Engineer: The surface this binder covers is a largely hydrophobic stretch of beta strands and nearby loops on a DUF6916 domain-containing protein from Xanthomonadales.

The target sequence is MGETAVPEFSLALFEPLLGQVFRIGDGPQAVDARLVEANNLREAQGMGRLSRQFSLLWLGPHEANLAQGIYRVSHPSLPPLELFLVCLGPVAEGMRYEAVFT

The starting design, a 77-residue minibinder, is LSVFEELRERMERIARNNPRVASLAYQFIARAEHLRERLRRARAAGSPGGRARARDLERELRRLYDSMRPFIREHGQ

Predicted structure:
């Protein structure tokens, strides 16, 4: 058996962590953000060939505005992650950040 | 060959050749495919709202491609 070919991340890894706080970043601009959505994109978005695609949405402080980019993301129950995050803009509850996976 | 198809092929090659950054390479591909599907649906709506969403998605795709190029330069051939 060679090395594992499975994706590093899955929706099932994050669903138990809904509502919990993650740290986004590791420098002076790091923010704490709560994981508020974990969505299967295939059924919601009609993503044919990408049947396992999912998204995660975090809600952070109103005043934070992290630029789109690669961030170290951490949570006590996970090894450190490197995620490509996009800021989707503010809502009444705070600032939204999204990652998308296959 | 479209810009997306060129960048996707380069990302897939990076993922095959560089296991340590493969997760990020696939995250770029996933985001691009997600935005392209949303763009297709916005254009298909045929409404002023759909056209406005399409323009926003086109800008998002351009920003994504701009982020992919330095990653490709660092890890590609």

How do they meet?

Analyst: The structures and binding effects here all come from computation, with nothing measured. The binder's second helix lies across the strands, touching target residues that include Leu41, Phe84, Glu98 and Val100. Its third helix meets the target's Gln68 and Phe84.

Engineer: What happens to binding if the binder's His34 changes to Arg?

Analyst: It is predicted to go up, so this becomes the best design so far. Both side chains, in the second helix, rest against the target's Leu41 and Val100, and the binder's Tyr26 gains contact with target Thr102. Arginine's long, flexible stem may fit that hydrophobic patch better while leaving its charge in water.

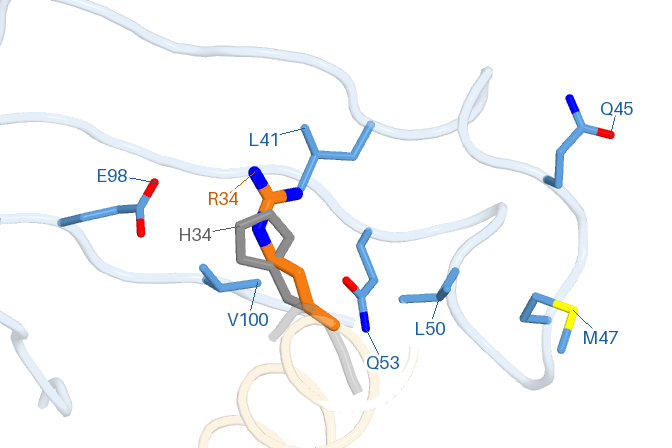
His34 to Arg near the target's Leu41 and Val100, with the old side chain gray, the new one orange and target residues blue. These views use one predicted model apiece and draw its polar contacts as dashes; only those that persist from model to model count as bonds in the text.

Engineer: Does Asp56 to Arg, in the third helix, make a better or a worse binder?

Analyst: A worse one, by prediction, and it is dropped. Neither side chain keeps a lasting contact with the target, so contacts don't explain the decline.

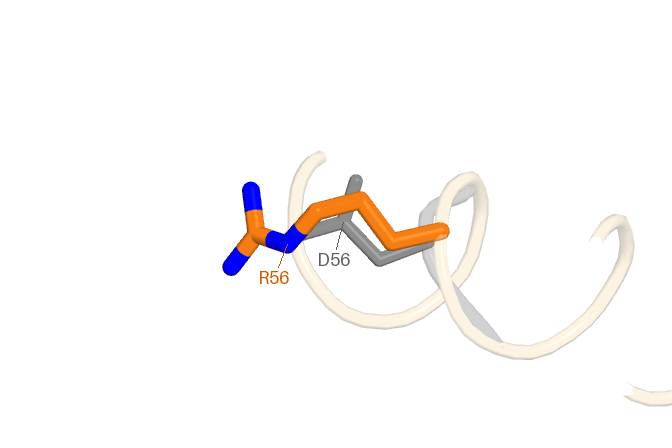
Asp56 to Arg, with no target residue near enough to draw.

Engineer: Are Ala22 to Ser, Tyr26 to Phe, Arg41 to Glu and Arg63 to Glu together a gain or a loss?

Analyst: A large predicted loss, so none is kept. Binder positions 22 and 41 stay clear of the target. Phe26 only grazes the target's Thr102, and Glu63 loses the backbone hydrogen bond that Arg63 makes with target Gln68. The binder's Arg31 and Arg34 also lose packing against target Glu98 and Val100, respectively. No single change can be blamed.

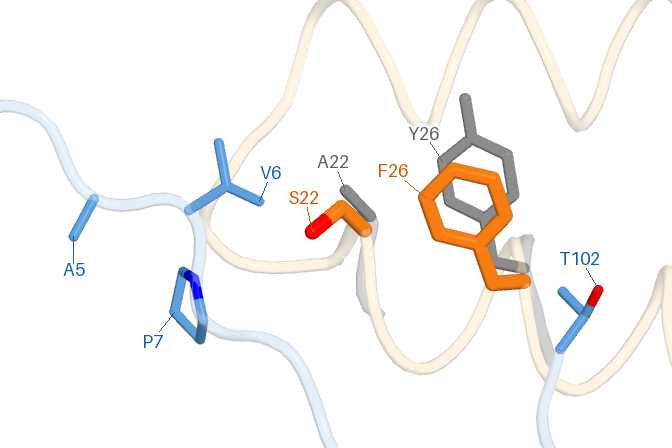
Tyr26 to Phe and Ala22 to Ser, with the target's Ala5, Val6, Pro7 and Thr102.

Engineer: How does Glu60 to Leu rank against the best design so far?

Analyst: Far below it in predicted binding, and it is set aside. Neither residue at this third-helix position holds a contact with the target. Elsewhere, the binder's Ala30 loses its backbone hydrogen bond to target Gln53, and its Ser67 stops packing against target Phe84, which suggests a shift in how the binder sits.

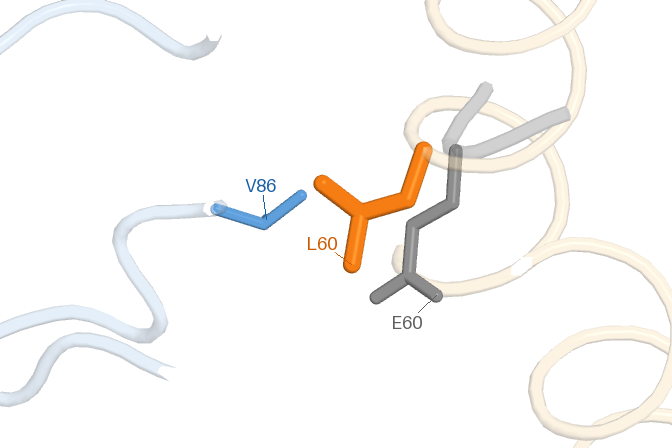
Glu60 to Leu near the target's Val86.

Engineer: What is the expected effect of Gln27 to Leu?

Analyst: It is expected to diminish binding sharply, so Gln27 stays. From the second helix, the glutamine hydrogen-bonds to the backbone of target Glu82 and Phe84 and nestles against Leu83 and Phe101. With leucine, the binder has no reliably predicted placement. Leucine is similar in size but cannot make those bonds, which probably help fix the helix on the strand.

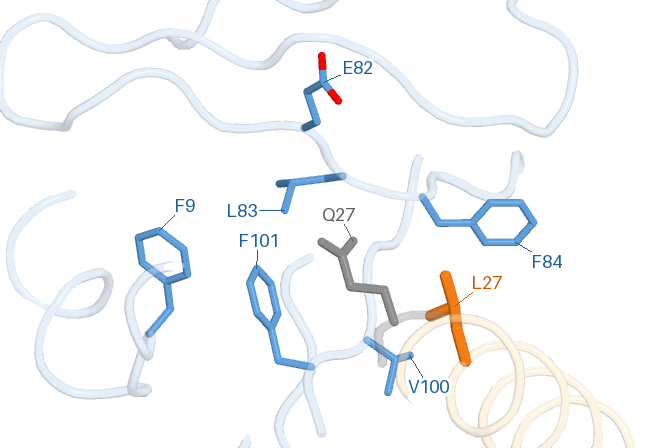
Gln27 to Leu among the target's Glu82, Leu83, Phe84 and Phe101.

Engineer: What happens with Phe28 to Leu, Arg31 to Gln, Asp56 to Arg and Glu60 to Leu together?

Analyst: Predicted binding goes up, and all four enter the best design so far. In the second helix, Leu28 keeps the target's Phe84 but gives up Ile70. Gln31 retains contact with target Val86 and Val100 and a hydrogen bond to the Glu98 backbone, and adds Phe84. It cannot keep the salt bridge to Glu98, but the binder's Arg38 now makes one.

Leu60 brushes the target's Gln68 and Val86 through Leu88, while Arg56 sits near the like charge of target Arg96. The binder's Tyr26 and Ala30 leave target Thr102, and Ala30 loses its bond to Gln53. The changes at 56 and 60 each score as a setback alone, so their effects may depend on their neighbors, or the other two may outweigh them.

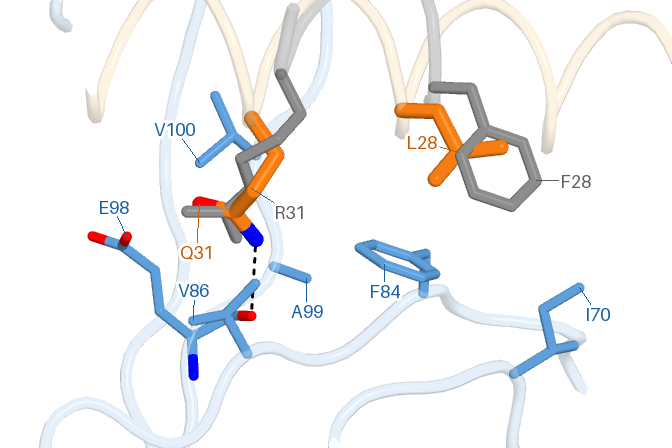
Arg31 to Gln and Phe28 to Leu, with the target's Ile70, Phe84, Val86, Glu98 and Val100.

Engineer: Do Gln31 to Tyr, Arg34 to Ile, Leu60 to Trp and Leu64 to Ser make a better or a worse binder?

Analyst: A far worse one in the prediction, and they are discarded. Tyr31 covers much the same surface but no longer bonds to the target's Glu98 backbone, though it still hydrogen-bonds to that residue. Ile34 trades target Val100 for Gln53, and Trp60 leans on Leu88. Small, polar Ser64 loses the third helix's packing against target Phe84. Reduced hydrophobic cover is a plausible cause, but the changes are not separated here.

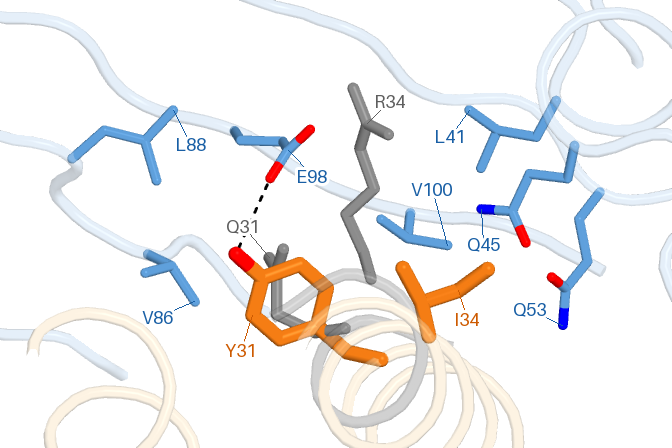
Gln31 to Tyr and Arg34 to Ile, with the target's Leu41, Gln53, Val86, Glu98 and Val100.

Engineer: Is Leu28 to Ile a gain or a loss?

Analyst: Neither; predicted binding is about the same, and Leu28 stays. Both isomers lie against the target's Phe84, so the position of the branch seems to matter little.

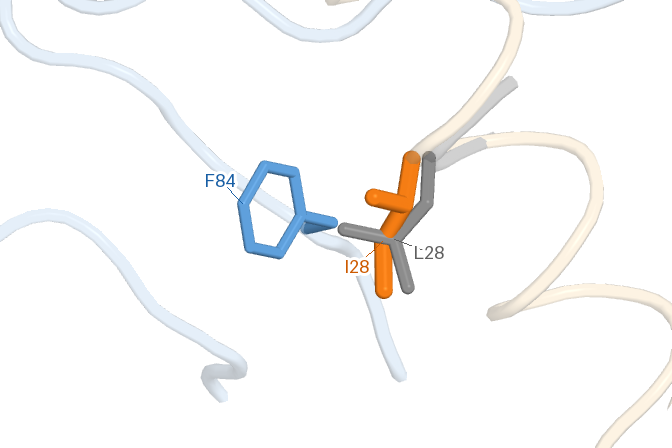
Leu28 to Ile beside the target's Phe84.

Engineer: Where does Leu60 to Gly rank?

Analyst: Far below the best design so far in modelled binding, so it is dropped. Glycine loses the light contacts with target Val86 through Leu88 and only skims Gln68. The binder's Gln27 loses target Phe101 and its Gln31 loses Phe84, although its Glu33 gains Leu50. Glycine may both leave a gap and loosen the third helix.

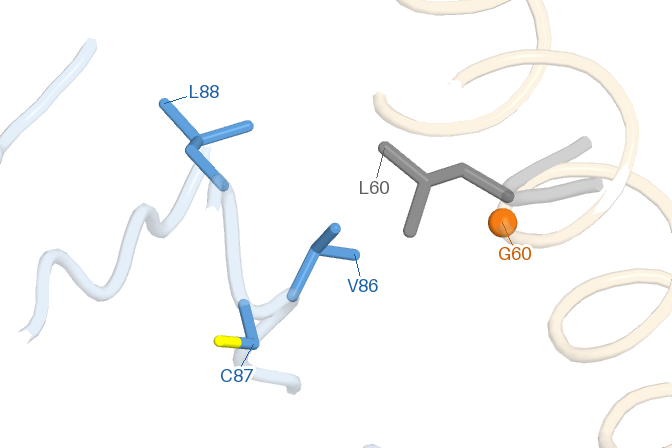
Leu60 to Gly near the target's Val86, Cys87 and Leu88.

Engineer: What should I expect from Arg34 to Ile alone?

Analyst: Much weaker predicted binding, so Arg34 stays. Isoleucine keeps the target's Leu41 but loses Val100, and again the binder's Gln27 and Gln31 lose target Phe101 and Phe84. Histidine and arginine both span Leu41 and Val100, so a short, branched side chain probably lacks the reach, however hydrophobic it is.

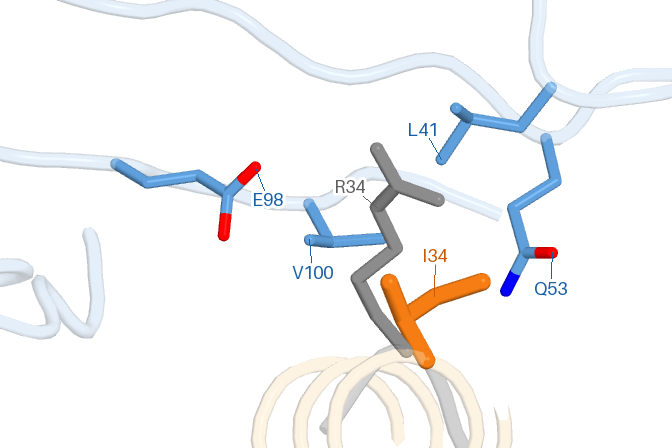
Arg34 to Ile, with the target's Leu41, Gln53, Glu98 and Val100.

Engineer: What happens to binding with Leu60 to Lys?

Analyst: It is predicted to go down, and the change is not kept. In place of leucine's glancing contacts, lysine hydrogen-bonds to the target's Cys87 backbone and, through its own backbone, to Gln68. The binder's Arg38 gains target Leu88, but its Leu24 loses Leu83. The new bonds may not repay the cost of drawing a charge out of water.

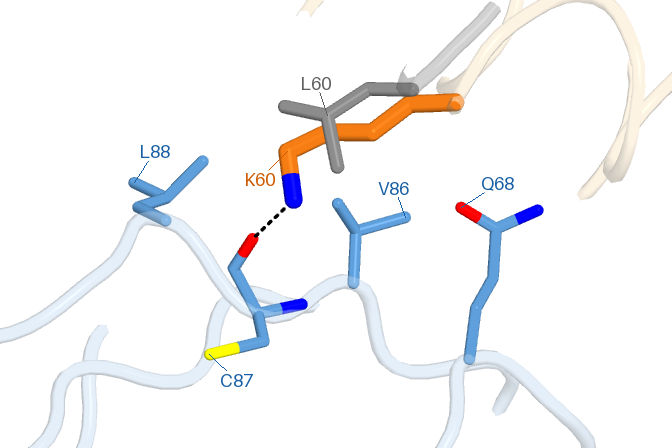
Leu60 to Lys, with the target's Gln68, Val86, Cys87 and Leu88.

Engineer: Is the binder better or worse with Leu28 to Ile, Arg34 to Gln, Arg63 to Trp and Leu64 to Phe?

Analyst: Worse, as modelled, so none carries forward. Ile28 keeps the target's Phe84, and Gln34 keeps Leu41 and Val100 while bonding to Gln53. Trp63 swaps a backbone bond to target Gln68 for packing against Gln68 and Cys87, and Phe64 reaches Val86 as well as Phe84. The binder's Gln31 gains bonds to target Glu98 and the Val100 backbone, and its Met68 meets Phe84.

However, the binder's Gln27 loses its bond to the target's Glu82 backbone, Ala30 loses Val100, and Gln31 loses Phe84. The added bulk may nudge the second helix out of place, though no one change is isolated.

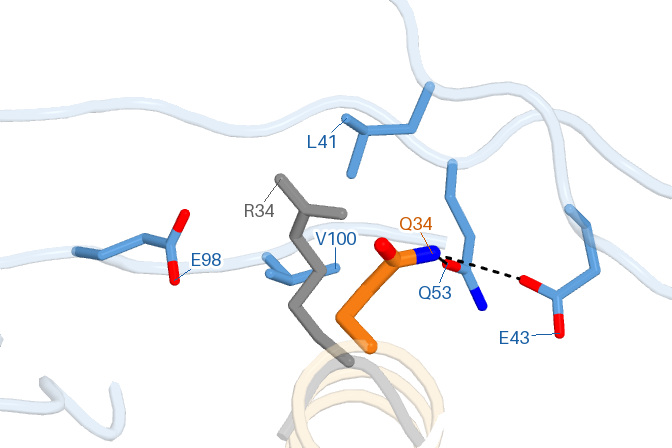
Arg34 to Gln, with the target's Leu41, Gln53, Glu98 and Val100.

Engineer: Is Leu28 to Met a gain or a loss?

Analyst: A predicted gain, making this the best design so far. Methionine touches the target's Phe84 just as leucine does, so there is no new partner to explain it. Its flexible, unbranched chain and polarizable sulfur may suit the aromatic ring better.

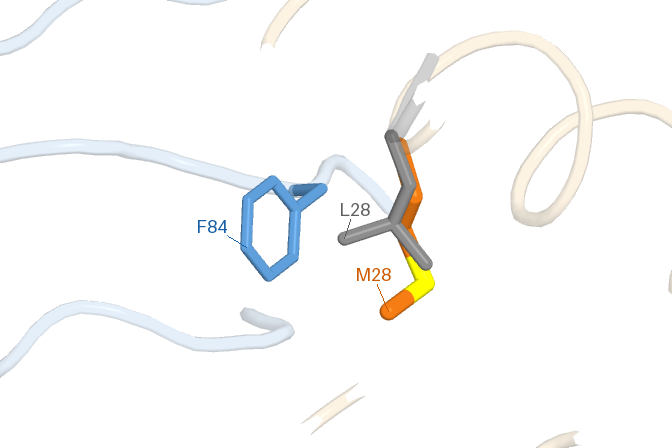
Leu28 to Met beside the target's Phe84.

Engineer: How does Arg56 to Gln rank?

Analyst: About level with the best design so far in predicted binding, so Arg56 remains. The arginine has no persistent target contact here, while glutamine bonds to the backbone of target Leu88. A bond at the rim may simply replace one to water.

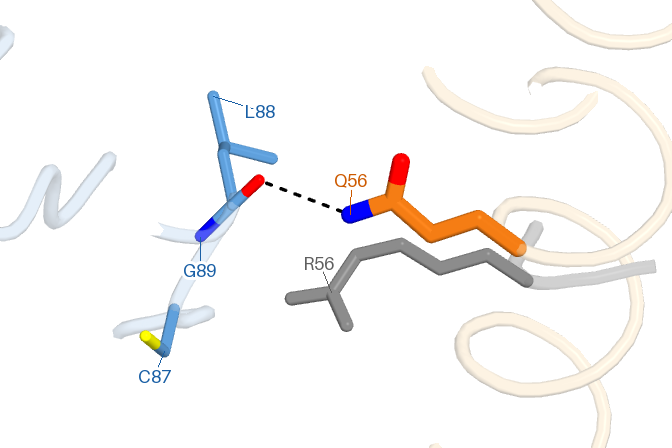
Arg56 to Gln near the target's Cys87, Leu88 and Gly89.

Engineer: What is the expected effect of Arg63 to Glu alone?

Analyst: It is expected to have essentially no effect, and Arg63 is retained. In this design both residues merely graze the target's Gln68, which may be why reversing the charge is tolerated.

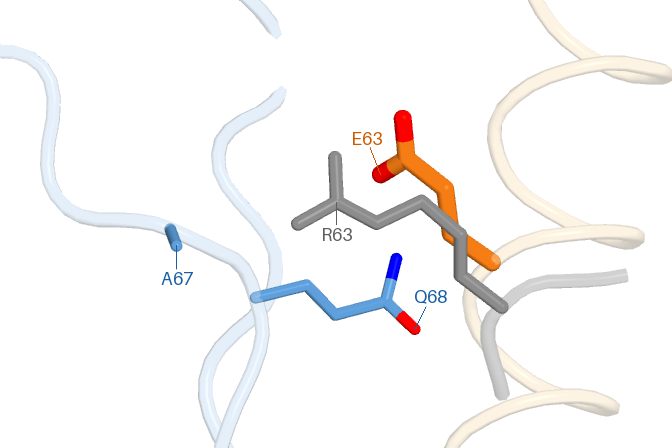
Arg63 to Glu near the target's Ala67 and Gln68.

Engineer: What happens with Leu24 to Phe, Ala30 to Lys, Glu33 to Leu and Leu64 to Ile?

Analyst: Predicted binding falls steeply, and the set is rejected. Beforehand, Leu24 fits against the target's Ile70, Glu82 and Leu83, Ala30 against Val100 and Phe101, and Leu64 against Phe84, while Glu33 just brushes Gln53. Afterward, the binder's position is too uncertain to assign contacts. Larger side chains at 24 and 30 could crowd the interface, but that is only an inference.

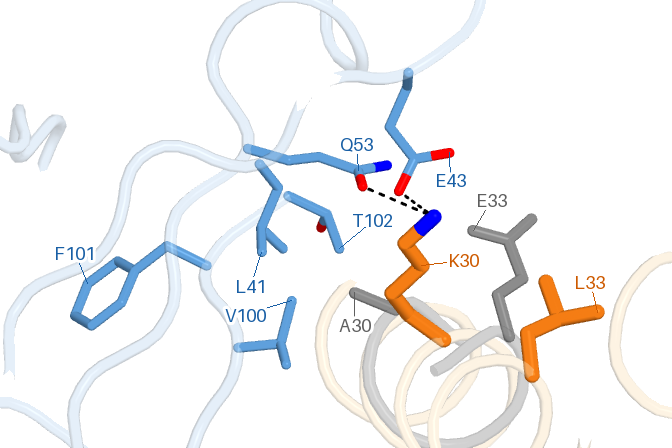
Ala30 to Lys and Glu33 to Leu, with the target's Gln53, Val100, Phe101 and Thr102.

Engineer: Which design is best overall?

Analyst: The one carrying His34 to Arg, Phe28 to Met, Arg31 to Gln, Asp56 to Arg and Glu60 to Leu. Its predicted binding is far better than the start's, with a confidently modelled interface.

Its sequence is LSVFEELRERMERIARNNPRVASLAYQMIAQAERLRERLRRARAAGSPGGRARARRLERLLRRLYDSMRPFIREHGQ

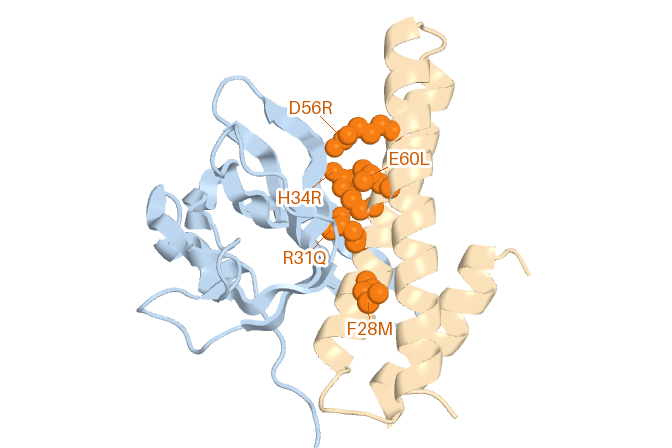
The whole final complex, with the target pale blue, the binder pale orange and side chains that differ from the start as orange spheres.

Engineer: What does this target want from a binder?

Analyst: The predictions favor hydrophobic cover held in place by hydrogen bonds to the target's backbone. Binder Gln27 bonds to the backbone of target Glu82 and Phe84, and Gln31 to that of Glu98, whose charge pairs with binder Arg38. Position 28 prefers methionine against target Phe84, and position 34 a long side chain, best arginine, across Leu41 and Val100. Binder Leu24, Ala30 and Leu64 complete the cover, though none is changed alone in these rounds. Leu60 suits target Val86, but only in the later designs, where glutamine at 56 or glutamate at 63 makes little difference.

The predictions disfavor leucine at 27, isoleucine at 34, and glycine or lysine at 60, as well as added contacts that come at the expense of those along the second helix.